Mutating a minibinder against PaaD

The target was the phenylacetic acid degradation protein PaaD from Oscillospiraceae.

Target sequence: MLDFEKIVEYRNKRNRFARKLGIVVESISPGSARVVKTIEEDDLNPLNRAHGGVYFTMADSAAGSAMVSRGYAAVTMSANYNFFRSAAAGDVVTAEASEVKAGKTICVYDVRVTDQNGNLLGTGTFTFYQLEEKIEI

Starting binder sequence: SEEQRRILAGARRQLEQDMESTRAQIAAVRSAGDGQSPEAQERVSDLQAILRSYQHHKRLVQRVEAAQ

Predicted starting complex, target first:
Amino acid sequence: MLDFEKIVEYRNKRNRFARKLGIVVESISPGSARVVKTIEEDDLNPLNRAHGGVYFTMADSAAGSAMVSRGYAAVTMSANYNFFRSAAAGDVVTAEASEVKAGKTICVYDVRVTDQNGNLLGTGTFTFYQLEEKIEI
Amino acid sequence: SEEQRRILAGARRQLEQDMESTRAQIAAVRSAGDGQSPEAQERVSDLQAILRSYQHHKRLVQRVEAAQ
């Protein structure tokens, strides 16, 4: 049985781009994951709203964490993300991923991104190619 | 707000277009000469999963729209 707390530690230590942005994996369970970030000044676009790349990177981190909960390495094949609403500095943003299909080769993950008030900021659909290689934790 | 409502409606319409495109892809795979092959069936299954995710997102947007 996989130790999901160790997978959380692995992701937070080794997913360096997400770490650089202050994105924290909060939990991983079979086929799902939750990541959190507080929006800071350096995250803002020229209109003083959280940059679109922040939401996307959070969705990617959540989907990737949910994918590796299966124990296998994977590469992102495609991603779709829809931006509905912006966050401001001080907002706490959450991305939650859940498994739609764990196929033999292709795995599909659904992501929703919300703020601290439950407002929907965006949604994403992430497709991974599952490799035969197991993650090393 | 009025602008938020327009953004949500636009997002719903984009999701509807993405769903229609995905359905067309499924139909195309099924109508091909090898459309009954195990490879084609797996491709359809993958596309159906993507479609389910878009359907879920459309429902989420619709619920937010209704709460406006």

All structures and changes in binding described here were predicted by computer, and none was measured in the lab.

Round 1 made the mutation Q14N in the binder's first helix, and predicted affinity fell. Neither the glutamine nor the shorter asparagine kept up a contact with the target, so the contacts do not explain the drop. The starting design remained the incumbent, the best design so far and the basis for the next round.

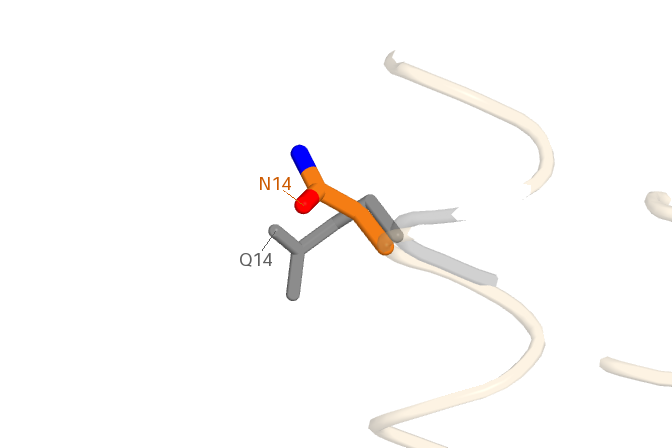
Q14N is shown with the old side chain in gray and the new one in orange; target residues, blue in the close-ups, are too distant to appear here. Throughout, dashed lines are the polar contacts of just the one model drawn; the text follows the consensus of the predictions, so the two can differ.

Round 2 combined Q4L, Q14N and L15Y in the first helix and ranked far lower than the incumbent. Q4 had hydrogen bonded to the backbone of the target's F84, which a leucine side chain cannot do, while L15 had only grazed the target's N82. The variant could not be placed reliably on the target, leaving the cause open.

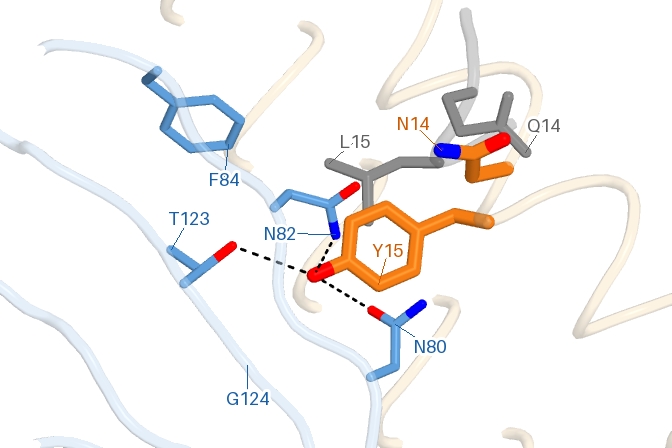
L15Y and Q14N are shown near target residues N80, N82, F84 and T123.

Round 3 tried L60V in the second helix, which was predicted to weaken binding greatly. L60 had rested against the target's R112. Valine has less reach and is less comfortable in a helix, which may have mattered in this version of the binder, but there was no dependable model of the complex to check.

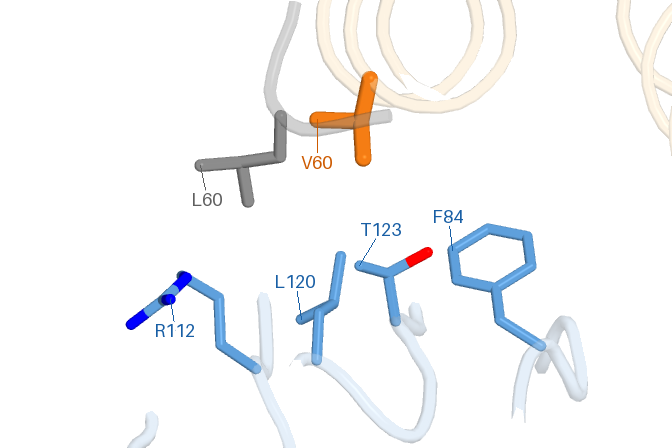
L60V is shown with target residues F84, R112, L120 and T123.

Round 4 paired S53H with H57Y in the second helix, and predicted affinity fell steeply. S53 had hydrogen bonded to the target's D110 and T125, and H57 to D110 and the backbone of G124. Both lay close against the target's strands, so larger rings plausibly crowded this polar patch, although the variant's binding mode was unresolved.

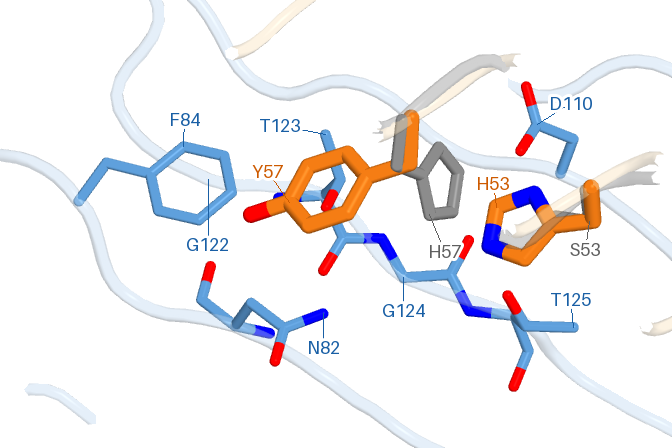
S53H and H57Y are overlaid on the earlier design's pose, beside target residues D110, T123, G124 and T125.

Round 5 introduced L15V, S45Y and I50S, giving a much poorer predicted binder with no trustworthy placement. L15 and S45 had made only glancing contacts, whereas I50 in the second helix had packed against the target's V108. Trading that hydrophobic contact for a small polar serine is a reasonable suspect, though it was not tested alone.

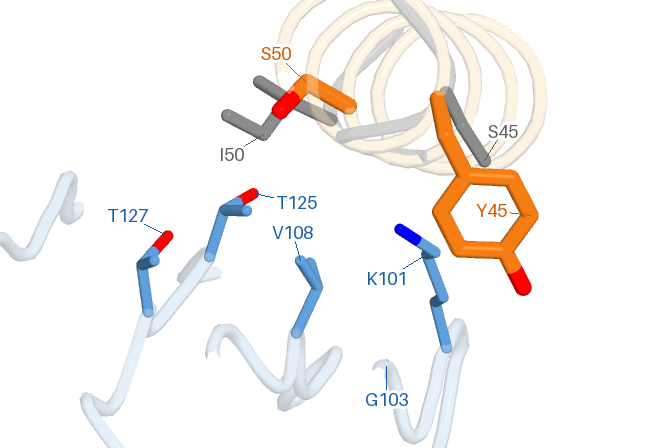
I50S and S45Y are overlaid on the earlier design's pose, near target residues K101, V108 and T127.

Round 6 made D18N in the first helix, and predicted affinity rose. The side chain just brushed the target's N80 both before and after, so no new contact accounts for the gain. Removing a negative charge while keeping nearly the same shape may have suited the edge of the interface. This variant became the incumbent.

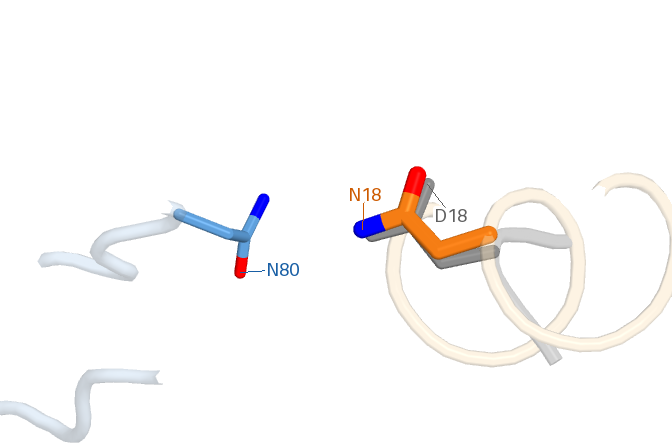
D18N is shown beside target residue N80.

Round 7 applied L15F, N18Q and Y54F to the new incumbent, and the result ranked far lower. Of the three, only Y54 in the second helix had substantial contacts, lying against the target's N80 and T125. Its hydroxyl may suit those polar neighbors, but the uncertain complex and the accompanying mutations prevent a firm conclusion.

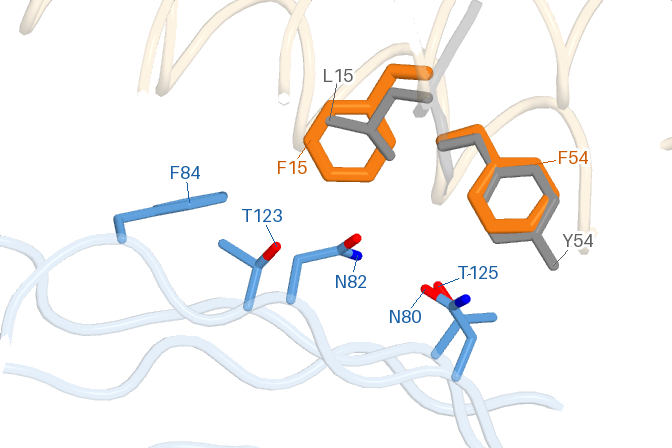
Y54F and L15F are shown with target residues N80, N82, T123 and T125.

Round 8 tested D46Y, A49W and Y54S, and predicted affinity was much lower. D46 had formed a salt bridge with the target's K101, and A49 had nestled against K101 and V108. The mutations removed that charge, put a bulky ring in place of a methyl group and stripped the ring from position 54. Any of these could explain why no convincing complex emerged.

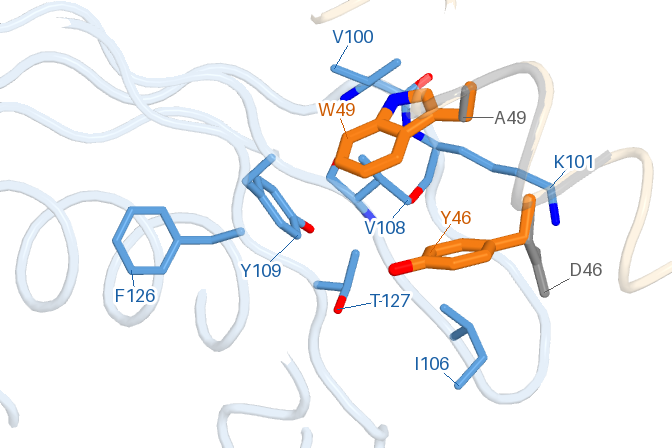
A49W and D46Y are overlaid on the earlier design's pose, near target residues V100, K101, I106 and V108.

Round 9 brought together A11M and R52V, which were predicted to weaken binding sharply. A11 in the first helix had sat against the target's F84, while R52 in the second had only skimmed the target's V100. Methionine may have needed more room than the aromatic ring allowed, though its contacts could not be established.

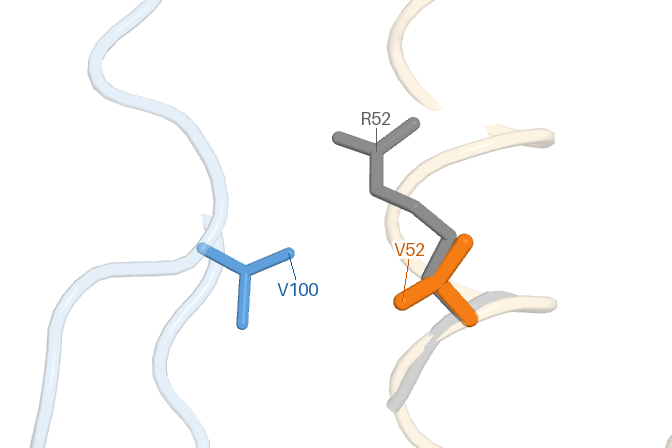
R52V is overlaid on the earlier design's pose, next to target residue V100.

Round 10 made A11K and A49L, producing a far poorer predicted binder whose position on the target was unclear. Both alanines had faced the target directly, one at F84 and the other at K101 and V108. As in the previous two rounds, added bulk may have kept the helices from lying close to the surface.

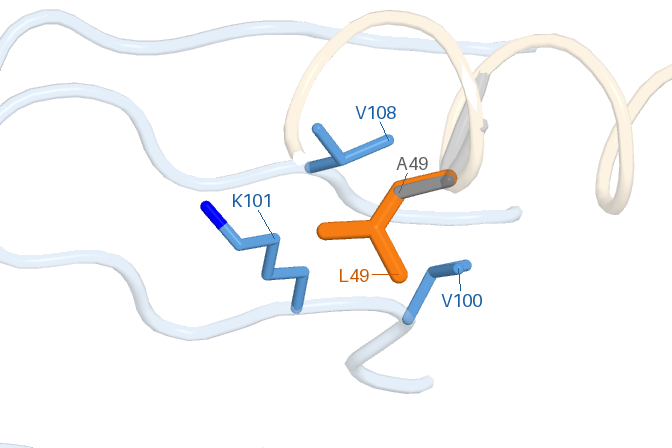
A49L is overlaid on the earlier design's pose, among target residues V100, K101 and V108.

Round 11 tried D46I with V61L in the second helix, and predicted affinity fell. Position 46 still touched the target's I106, and position 61 the target's F84. However, the target's K101 lost its salt bridges to both D46 and E42 of the binder. A new hydrogen bond from binder S45 to K101 and new packing of binder L60 against target L120 apparently did not compensate. The D18N design stayed the incumbent.

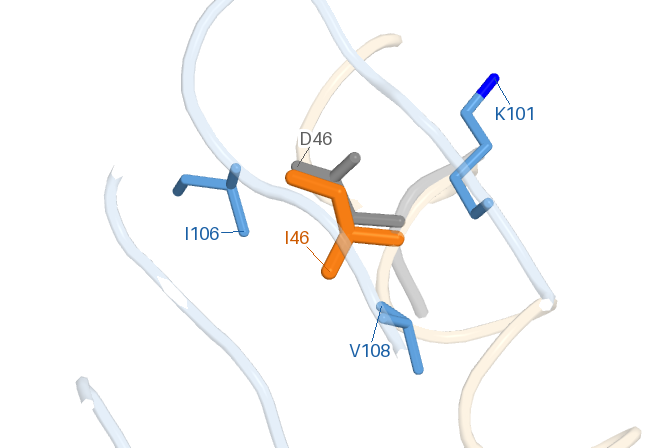
D46I is shown with target residues K101, I106 and V108.

Round 12 combined Q4L and V64E, near opposite ends of the binder chain, and the pair was predicted to strengthen binding. In the incumbent, Q4 only grazed R85 in a target loop, whereas leucine packed against it. E64 kept valine's contact with the target's L120 and added a salt bridge to R85, while binder H57 lost a hydrogen bond to target T123. Arginine offers both a hydrocarbon stem and a charged tip, so either mutation could have helped. Both were carried forward.

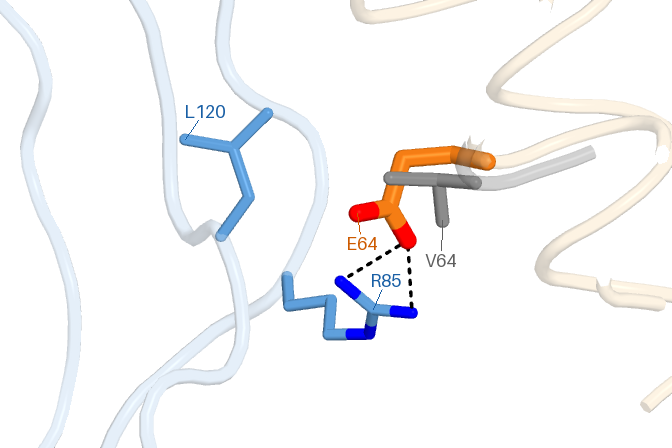
V64E is shown with target residues R85 and L120.

Round 13 made Y54F, R63K and E64V, and predicted affinity dropped a long way. R63 had had no lasting contact with the target, but returning to valine at 64 removed the acid that paired with the target's R85, and position 54 again lost its hydroxyl. Either loss may have contributed, though the modelled complex was too uncertain to tell.

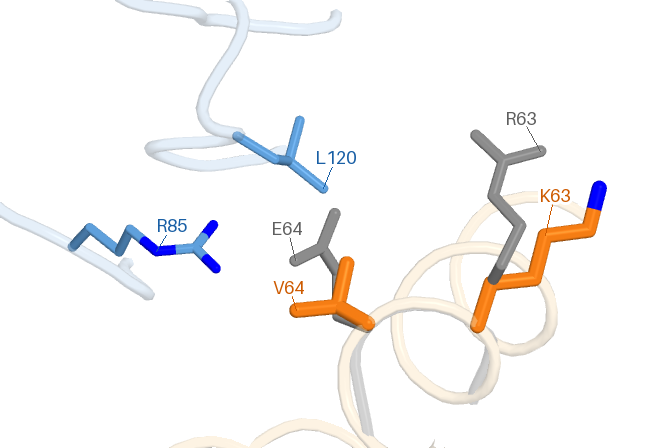
E64V and R63K are overlaid on the earlier design's pose, near target residues R85 and L120.

Round 14 introduced Q14N, L15Y and L60V, and the variant ranked higher, becoming the incumbent. Position 14, previously out of steady contact, now hydrogen bonded to the target's N82. Y15 lay against N82, which leucine had hardly reached, and hydrogen bonded to it and to the target's T123, including its backbone. The binder's L4 and A11 also gained packing against F84 and N82, respectively. In the second helix, V60 only brushed the target's R112, and H56 and H57 lost their hydrogen bonds to the target's D110.

The gains along the first helix seem to have outweighed those losses. Yet all three mutations had appeared in lower-ranked variants in rounds 1 to 3. Here they were together and accompanied by L4, N18 and E64, which suggests that their value depended on the rest of the sequence.

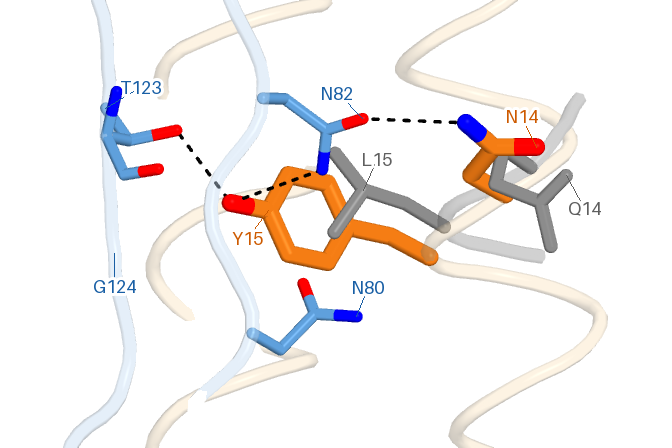
L15Y and Q14N are shown with target residues N80, N82, T123 and G124.

Round 15 paired S53A with Y54D, and predicted affinity was lower. A53 still touched the target's T125 but lacked serine's hydrogen bonds to D110 and T125. D54 hydrogen bonded to the target's N80 and T125, where tyrosine had packed. The new bonds apparently did not make up for losing the serine hydroxyl, the aromatic ring or both.

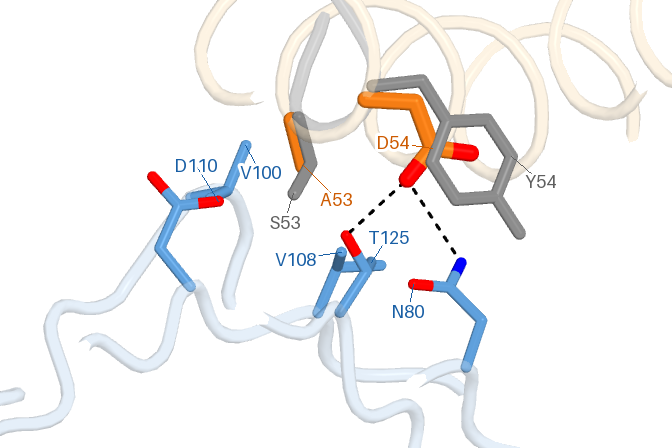
S53A and Y54D are shown with target residues N80, V108, D110 and T125.

Round 16 made E42G in the second helix, giving a poorer predicted binder. E42 had formed a salt bridge with the target's K101 and a hydrogen bond to the backbone of its K104, and glycine kept neither. This single mutation supports a role for the acid, although glycine may also have loosened the helix.

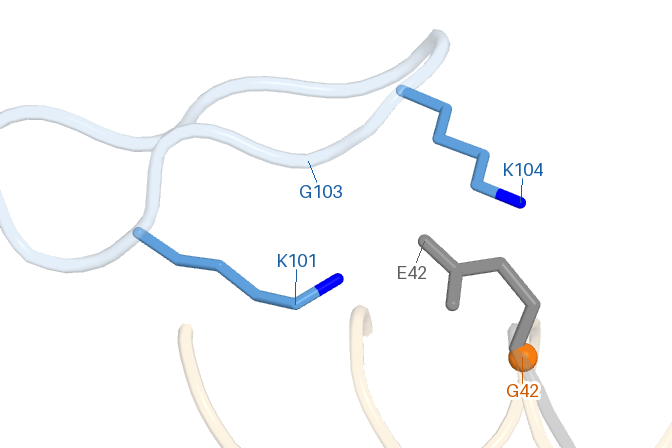
E42G is shown beside target residues K101, G103 and K104.

Round 17 tested A11W, N14Q and H56K, and the variant ranked far below the incumbent. A11 had fitted against the target's N82 and F84, N14 had hydrogen bonded to N82, and H56 had scarcely met the target's D110. No reliable arrangement was found, but crowding by tryptophan would agree with the other variants that enlarged position 11.

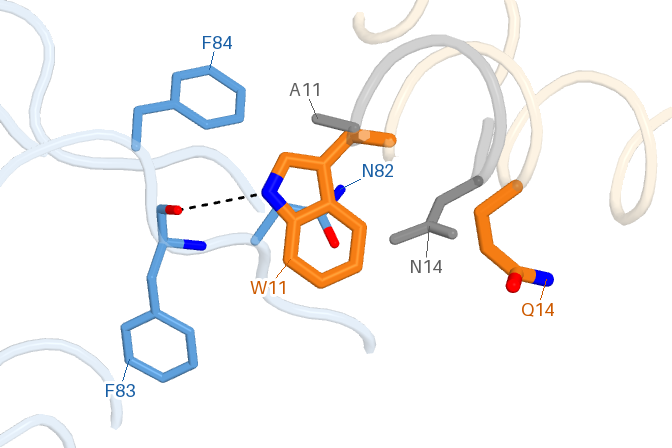
A11W and N14Q are shown with target residues N82, F83 and F84.

Round 18 combined N18I and A49E, and predicted affinity fell heavily, leaving the incumbent in place. N18 had been in light contact with the target's N80, and A49 had packed against its K101 and V108. Glutamate might seem a good partner for that lysine, but it may have been too large or too polar beside the valine. The new contacts could not be read with confidence.

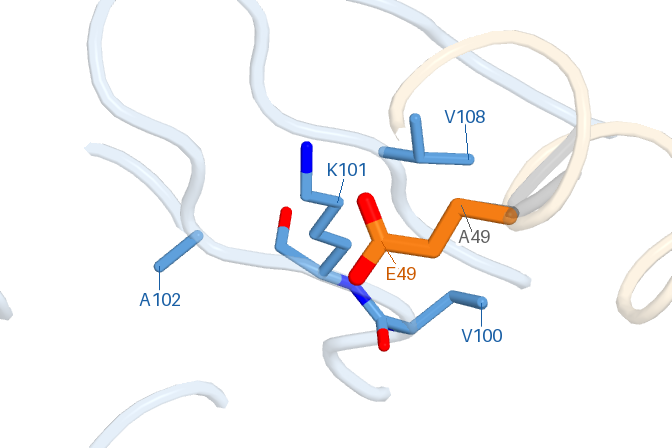
A49E is overlaid on the earlier design's pose, near target residues V100, K101 and V108.

The best design overall came from round 14. It carried Q4L, Q14N, L15Y, D18N, L60V and V64E, ranked far higher than the start and had a confidently predicted interface.

Final binder sequence: SEELRRILAGARRNYEQNMESTRAQIAAVRSAGDGQSPEAQERVSDLQAILRSYQHHKRVVQREEAAQ

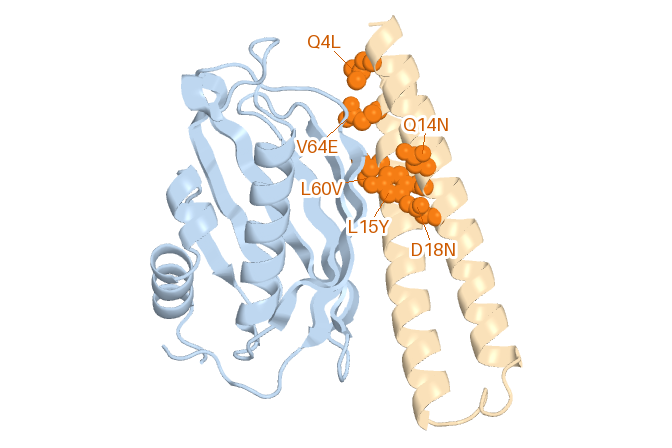
The final complex is shown with the target in pale blue, the binder in pale orange and the side chains that differ from the start as orange spheres.

Against PaaD, the predictions favor a binder that surrounds the target's F84 with hydrophobic side chains, here L4, I7, L8, A11 and V61, and covers the target's V108 with A49 and I50. They also favor acids facing the basic residues at both ends of the site, with E42 and D46 at the target's K101 and E64 at its R85. Across the polar strands in between, the preferred side chains offer hydrogen bonds or flat rings: N14 and Y15 at the target's N82, Y15 also at its T123, S53 at its D110 and T125, Y54 at its N80 and T125, and H57 at its G124 backbone. At binder position 18, neutral asparagine is preferred to aspartate.

The predictions argue against removing those acids, enlarging A11 or A49, crowding positions 53 and 57, or replacing I50 or Y54, although most of that evidence came from mutations made in groups. They favored N14, Y15 and V60 only together and in a binder that had already changed elsewhere, so a mutation that ranks lower in one sequence can be worth retesting in another.